# Tuning an antibody against a bacterial DDE-type transposase

A methionine sat on a β-strand in this site, with a leucine and a valine on nearby strands and polar loops around them. The target was a bacterial DDE-type integrase/transposase/recombinase, possibly a single domain of it, and the binder was an antibody Fv.

Target: QNLLNQKFNPDKPNQVWSTDFTYISIGYKKYVYLCAILDLYSRKCIAWKLSHHMDAKLACDTLELALNKRKIEETLLFHSDQGSQFKARELRKIIDDNTIMHSFSKPGYPYE

Starting design: VH: QVQLVQSGAEVKKPGSSVKVSCKASGGTFSGRYVSWVRQAPGQGLEWMGGILSFFDVINYAQKFQGRVTITADESSAYMELSSLRSEDTAVYYCATDLPFRWPLGLFYWGQGTLVTVSS VL: DIQMTQSPSTLSASVGDRVTITCRASQNIKKLLAWYQQKPGKAPNLLIYKASTLHTGVPSRFSGSGSGTEFTLTISSLQPDDLATYYCQQGRKLITFGQGTKVEVK

This is the structural model for those sequences.
């Protein structure tokens, strides 16, 4: 993950965005899912959202938030894992309606 | 400045396949979108497909879907066209963009490879 | 599937003339348009990208304009070296070239 971030350093913002889901504790035995999008130029989080559901809606809402915060003047590479939320038709529509290439990481092995 | 050098001209029979190579020197294909563009005699430019190797992004023009295979590593790109017909007689170019600014334009072009398909 | 239509297909002009070539996209491509020059027997050369940005080393008599669906390439004073075929190319959704405009000198 971070190998991609370290090896490829774009020279301006909004060339490559990376995204992933994570779990966050919000109290005793309570968790939510976080979707975050980072700009590889700055290594800073552009947008994030929380949900009780790790689903396509969360990914879509987060991507829309990022697209509303940034002007995309050239084709943007959006890099994600191969989770089903990133392969959903809803997300593909957002990608197709904008100037975005969608790149997927290679499938993980169980013991990564 | 990257320079692109392509493999030599080929003469092929209908029904066979051809694989054209493109080698980068003075740079690499890392972070660059590499395109294949062909031009039949007296005709215009026709984009066939392209690849962003490190990110495993591969795109094909619909016309060539199913007949073209594009691959690449850091220093070389390849285009293979199968089930050749006489209409595939053309000069085949590789061309590439600037790193991380695709598809901004095709900044560097190979010299072209003539593929002739005839009996 | 974004189609690019160039006009005219062939253009004859005298040295010193102002030459204008137009390119129309079937869909909004913002400013993601490039222009190429190709001389017989040679690979194309990039002239302009992002509709109006002149590529390094290209003579200043070349200029580009437009946004959305209509774009122009202008040669302010045609030179003999400009005898070539010119192509536009969209980069909004994959890559599509226009059919080309052959510029001939009278």
């Amino acid at each position: 993950q971070n190998l991609l971030n370290q090896k490829f350093n774009p020279d301006k913002p909004n060339q490559v965005w990376s995204t992933d889901f994570t779990y966050i504790s919000i109290g005793y035995k309570k968790y939510v899912y976080l979707c975050a999008i980072l700009d590889l130029y700055s290594r800073k989080c552009i947008a994030w959202k929380l949900s009780h559901h790790m689903d396509a809606k969360l990914a879509c809402d987060t991507l829309e938030l990022a697209l509303n915060k940034r002007k995309i003047e050239e084709t943007l590479l959006f890099h994600s894992d191969q989770g089903s939320q990133f392969k959903a038709r809803e997300l593909r529509k957002i990608i197709d309606d904008n100037t975005i290439m969608h790149s997927f990481s290679k499938p993980g092995y169980p013991y990564e | 400045q990257v320079q692109l050098v392509q493999s030599g001209a080929e003469v092929k029979k209908p029904g066979s396949s051809v694989k054209v190579s493109c080698k980068a020197s003075g740079g690499t294909f890392s972070g660059r979108y590499v395109s294949w563009v062909r031009q039949a005699p007296g005709q215009g430019l026709e984009w066939m497909g392209g690849i962003l190797s490190f990110f495993d992004v591969i795109n094909y023009a619909q016309k060539f879907q199913g007949r073209v295979t594009i691959t690449a590593d850091e220093s070389s790109a390849y285009m293979e066209l199968s089930s050749l017909r006489s209409e595939d007689t053309a000069v085949y170019y590789c061309a590439t963009d600037l790193p991380f600014r695709w598809p901004l334009g095709l900044f560097y072009w190979g010299q072209g490879t003539l593929v002739t398909v005839s009996s | 599937d974004i189609q690019m239509t160039q006009s005219p297909s062939t253009l004859s002009a005298s040295v010193g003339d102002r030459v204008t070539i137009t390119c129309r996209a079937s869909q909004n491509i913002k400013k993601l348009l490039a222009w190429y020059q190709q001389k017989p027997g040679k690979a194309p050369n990039l002239l302009i990208y992002k509709a109006s940005t002149l590529h390094t080393g290209v003579p200043s008599r070349f200029s580009g304009s437009g946004s959305g669906t209509e774009f122009t390439l202008t040669i302010s004073s045609l030179q003999p070296d400009d005898l070539a075929t010119y192509y536009c190319q969209q980069g909004r959704k994959l890559i599509t070239f226009g059919q080309g405009t052959k510029v001939e000198v009278k």

All structures, and all verdicts on whether binding rose, fell or held, came from computation rather than experiment. Numbering runs sequentially along each chain. Each candidate was built on and compared with the reference, the best design up to that point.

## 1. Heavy-chain P103L

P103 in CDR-H3 rested against the target's T75. With leucine there, the candidate was expected to be a much stronger binder and became the reference. L103 only grazed target T75 and M101, too little to explain the gain. Removing proline's rigid ring may have let the loop settle better.

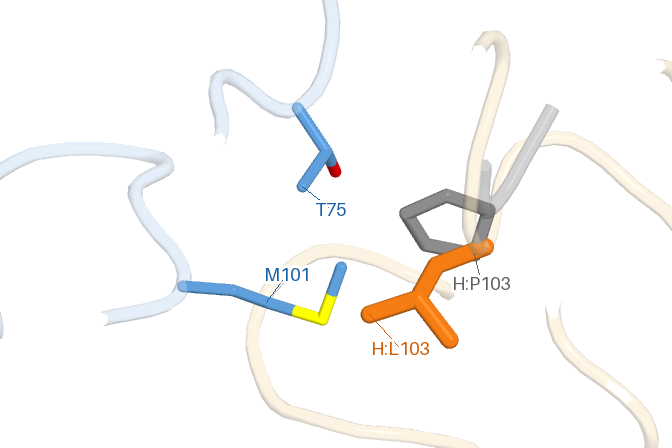
Heavy-chain P103L near T75 and M101, with the old side chain gray, the new one orange and target residues blue. Here and below, any dashes link polar atoms that lie close in one sampled model; some don't hold up in repeat predictions, and the text doesn't count them.

## 2. Heavy-chain L103V, light-chain R92P

L103 lightly touched target T75 and M101, while R92 in CDR-L3 hydrogen-bonded to the target backbone at D96 and D97. The pair ranked far lower and was dropped. No reliable binding pose emerged. Valine shortens the side chain and proline restricts the backbone, so either could have disturbed its loop.

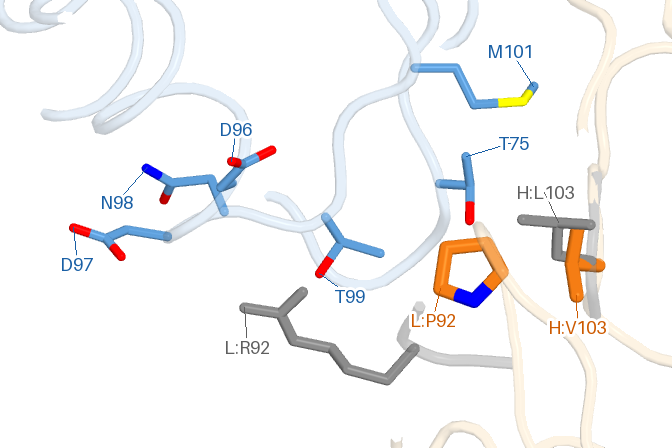
Light-chain R92P and heavy-chain L103V, overlaid on the reference pose near target T75, D96–T99 and M101.

## 3. Heavy-chain Y33L/F55L/D56G

Y33 in CDR-H1 contacted target M101. In CDR-H2, F55 covered target L4, F8, V16, L77 and S103, with a backbone hydrogen bond to S103, and D56 formed a salt bridge with K106.

A much weaker binder was predicted, so the reference stayed. L33 and G56 made no lasting contact, and L55 lost V16 and S103. Shrinking these side chains together probably left the strands poorly covered.

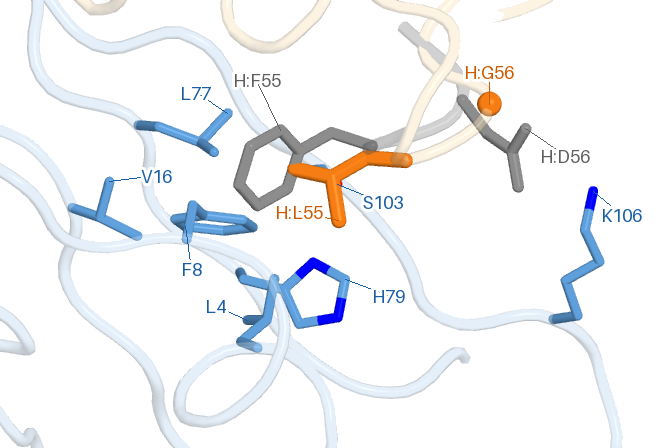
Heavy-chain F55L/D56G with target L4, F8, V16, L77, S103 and K106.

## 4. Heavy-chain F55W/W102F

F55 lay across the hydrophobic patch around target V16 and L77. W102 in CDR-H3 touched target Q15, T75, L77 and M101, with a backbone hydrogen bond to T75. Exchanging the aromatics ranked higher, and both mutations were carried forward.

W55 left L4 and F8 but reached H79, F102 gave up Q15, and both backbone bonds survived. Heavy-chain L52 also gained contact with target L77. The larger ring may have fitted the strands better at position 55, though neither mutation was tested alone.

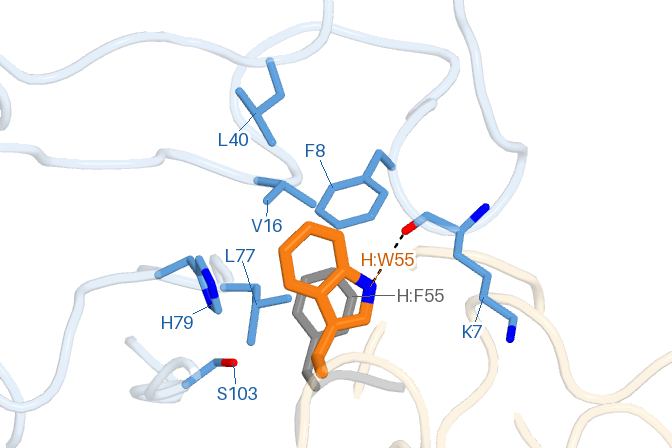
Heavy-chain F55W with target F8, V16, L77, H79 and S103.

## 5. Heavy-chain S30I

S30 in CDR-H1 just brushed target K7. Isoleucine left the ranking about level and was not kept. It did pack against target K7 and F8, but extra hydrophobic contact with this helix apparently added little.

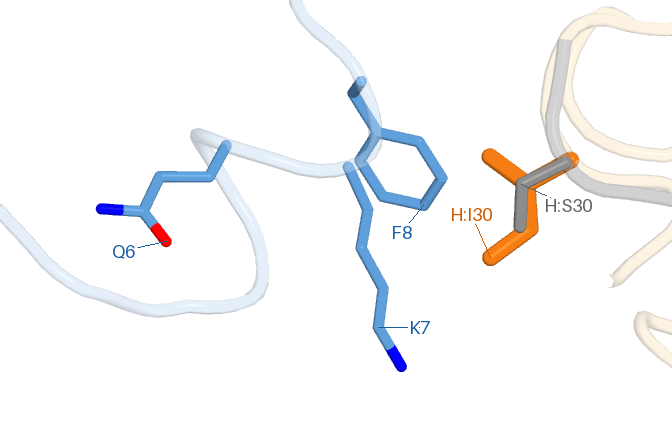
Heavy-chain S30I beside target Q6, K7 and F8.

## 6. Heavy-chain S30T

The same serine, with its faint contact to target K7, became threonine. Predicted binding was essentially unchanged, and serine stayed. T30 touched K7 just as lightly, consistent with a tolerant position at the rim.

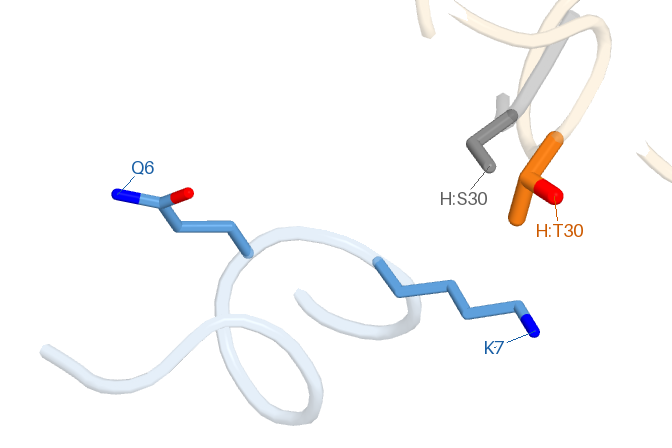
Heavy-chain S30T beside target Q6 and K7.

## 7. Heavy-chain L52I

L52 in CDR-H2 leaned on target L77. Its isomer ranked about the same and was not adopted. I52 skimmed target L77 and M101, suggesting that the exact branching mattered little.

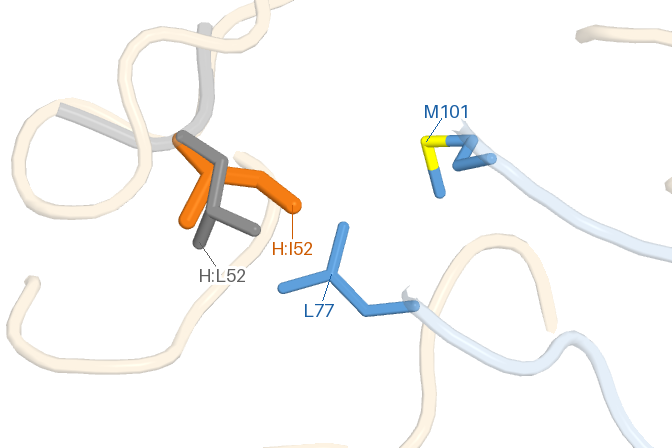
Heavy-chain L52I near target L77 and M101.

## 8. Heavy-chain L52V/F102Y, light-chain R92L

L52 touched target L77, and F102 lay against T75, L77 and M101. R92 by now hydrogen-bonded to the target backbone from D96 to N98. This candidate was expected to be a weaker binder and was set aside.

Y102 kept phenylalanine's contacts, but V52 only grazed M101. L92 touched T99 without hydrogen bonds, and light-chain L32 lost target T99. Thinner packing, or a hydroxyl added beside hydrophobic residues, could have contributed.

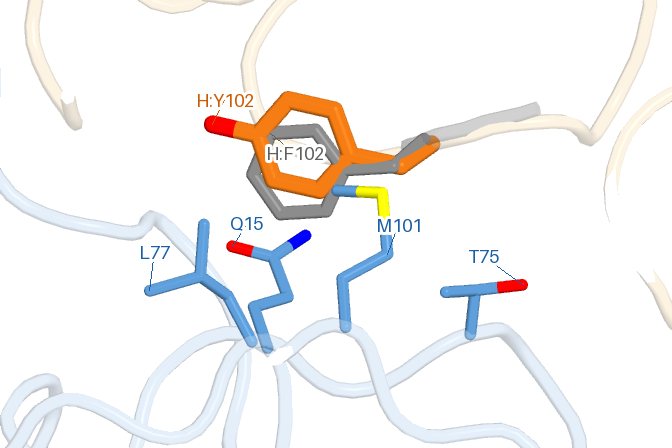
Heavy-chain F102Y with target Q15, T75, L77 and M101.

## 9. Heavy-chain T28H/D56T, light-chain R92N

T28 in CDR-H1 had no stable contact, D56 rested on target K106, and R92 bonded to the D96–N98 backbone. The ranking hardly moved, so the reference stood.

H28 grazed target L3, T56 hydrogen-bonded to the F104 backbone, and N92 to T99. Light-chain K30 also bonded to target T99, while heavy-chain L103 lost M101. Gains and losses may have cancelled.

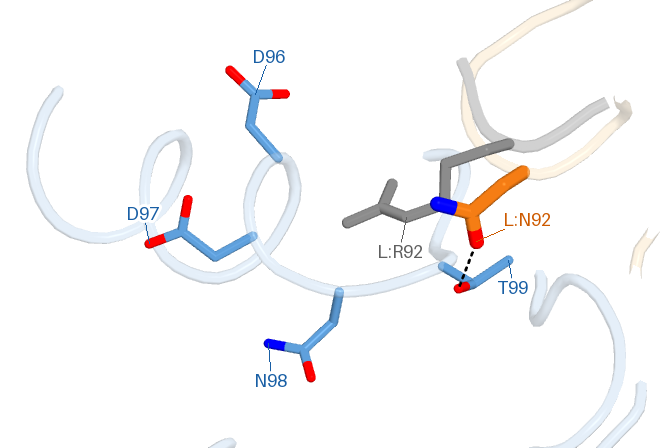
Light-chain R92N beside target D96–T99.

## 10. Heavy-chain S30G/L52I/F54T

S30 brushed target K7, L52 contacted L77, and F54 in CDR-H2 contacted F8. The combination was expected to bind about as well as the reference, which was retained.

G30 grazed F8, I52 shifted to M101, and T54 had no lasting contact. Heavy-chain F102 also lost target M101. The ring at position 54 therefore seemed dispensable.

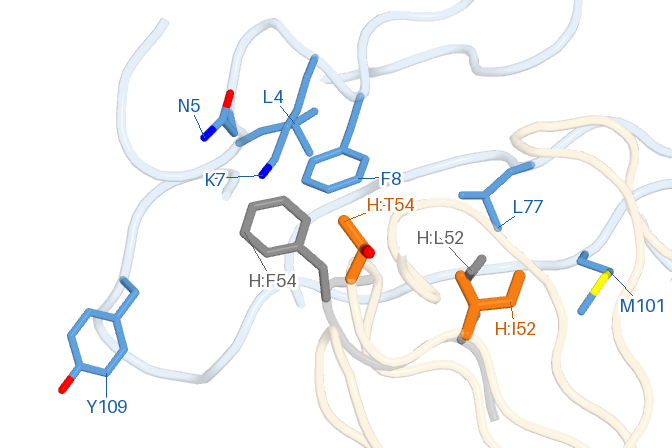
Heavy-chain L52I/F54T with target K7, F8, L77 and M101.

## 11. Heavy-chain L52I, light-chain R92S

L52 sat on target L77, and R92 reached the backbone of D96–N98. This pair ranked level with the reference and was not kept. I52 barely reached M101, and S92 barely reached T99. Since L52I alone had been neutral, arginine's hydrogen bonds probably contributed little overall, perhaps because water could replace them.

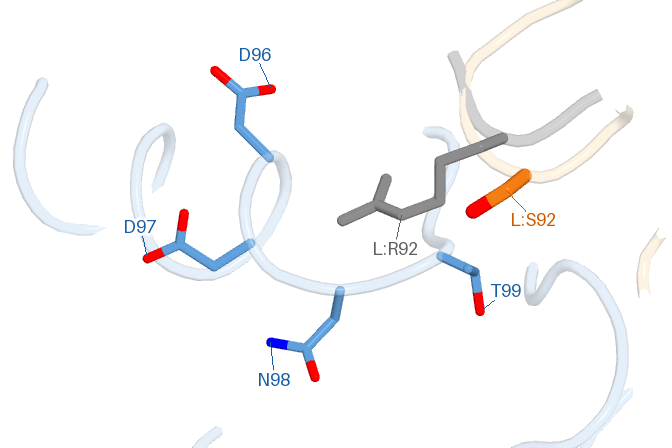
Light-chain R92S beside target D96–T99.

## 12. Heavy-chain V57T

V57 in CDR-H2 packed against target S103. Threonine, similar in shape but polar, ranked lower, so valine stayed. T57 gained a hydrogen bond to S103, and heavy-chain W55 gained one to target H79, but W55 lost its backbone bond to S103. The hydroxyl may have competed with that bond, or been costly to bury.

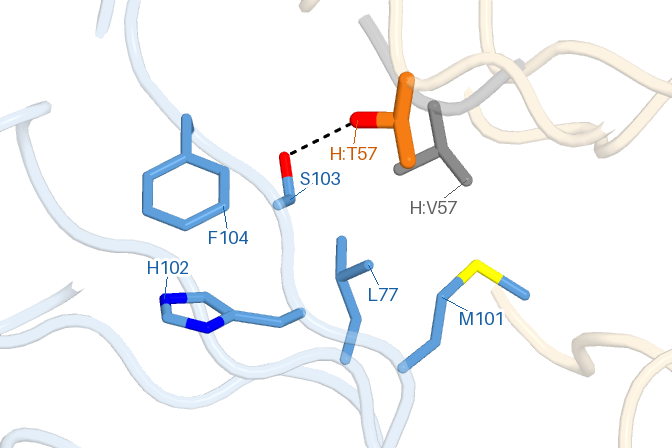
Heavy-chain V57T with target L77, M101 and S103.

## 13. Heavy-chain G31N/F54Y/D56N

G31 in CDR-H1 made no steady contact, F54 touched target F8, and D56 touched K106. The candidate was expected to be a stronger binder and became the reference.

N31 hydrogen-bonded to the target's K7 backbone, Y54 had no stable contact, and N56 stayed on K106. Heavy-chain F102 lost target M101. The new hydrogen bond was a plausible source of the gain, but no candidate isolated it.

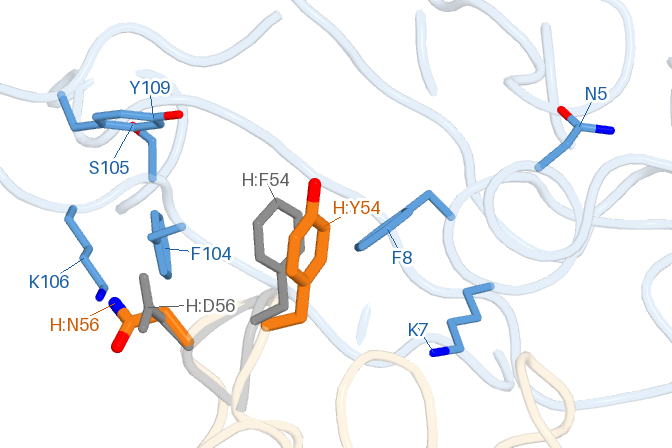
Heavy-chain F54Y/D56N with target K7, F8, F104 and K106.

## 14. Heavy-chain F100T

F100 in CDR-H3 nestled among target K7, F8, N9, P10, Q15 and V16. Threonine was predicted to make a weaker binder and was rejected. It kept P10 and hydrogen-bonded to Q15 but lost the rest. A small polar side chain probably could not fill the space the ring had occupied.

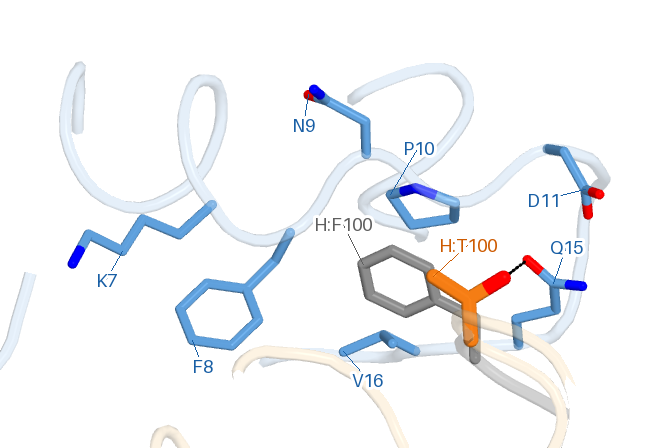
Heavy-chain F100T among target K7–P10, Q15 and V16.

## 15. Heavy-chain F102Y, light-chain K50P/K93P

F102 contacted target T75 and L77, with its backbone bond to T75. K50 in CDR-L2 formed a salt bridge with target E74, and K93 in CDR-L3 grazed D96. The candidate ranked far lower and was discarded.

The salt bridge and the T75 bond vanished, and heavy-chain F100 lost target N9 and P10. P50 made no lasting contact, while Y102 touched L77 and M101, and P93 touched T75 and M101. The prolines may have reshaped their loops and shifted the Fv. Tyrosine had kept the T75 bond in candidate 8, so it was unlikely to be the whole explanation.

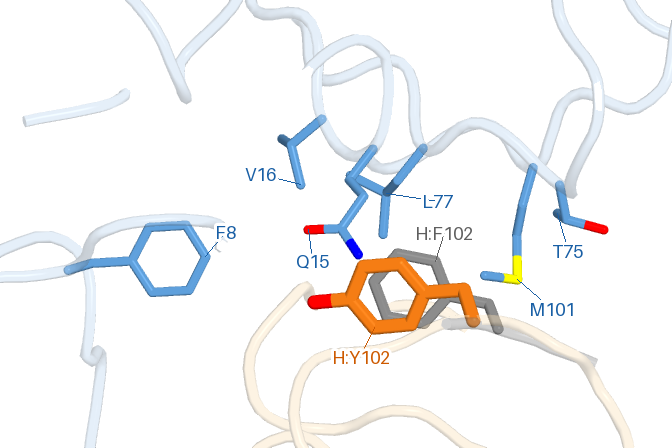
Heavy-chain F102Y with target V16, T75, L77 and M101.

## The resulting design

Candidate 13 was the best overall, carrying heavy-chain G31N/F54Y/F55W/D56N/W102F/P103L and the original light chain. It ranked far above the start, with a confidently predicted interface.

Final design: VH: QVQLVQSGAEVKKPGSSVKVSCKASGGTFSNRYVSWVRQAPGQGLEWMGGILSYWNVINYAQKFQGRVTITADESSAYMELSSLRSEDTAVYYCATDLPFRFLLGLFYWGQGTLVTVSS VL: DIQMTQSPSTLSASVGDRVTITCRASQNIKKLLAWYQQKPGKAPNLLIYKASTLHTGVPSRFSGSGSGTEFTLTISSLQPDDLATYYCQQGRKLITFGQGTKVEVK

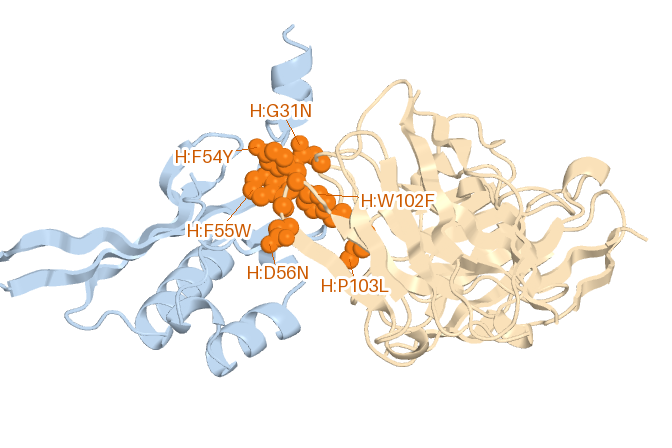
The final complex, with the target pale blue, the binder pale orange and the mutated side chains as orange spheres.

## What the predictions favored

The predictions favored hydrophobic cover over the target's V16, L77 and M101. In the heavy chain, that meant a large aromatic at 100 beside target F8 and P10, leucine over proline at 103, and valine over threonine at 57. W55 and F102 were favored as a pair, each with a backbone hydrogen bond, to target S103 and T75 respectively.

Around that core, the best design placed heavy-chain Y33 on target M101, heavy-chain N31 at the target's K7 backbone, and light-chain K50 against target E74. None of these was tested alone. Heavy-chain positions 30 and 54 were tolerant, 52 accepted isoleucine, and light-chain 92 accepted small polar residues.

The predictions argued against giving up core packing for a side-chain hydrogen bond. They also disfavored shrinking several contact residues at once, and the combinations that put proline into light-chain loops.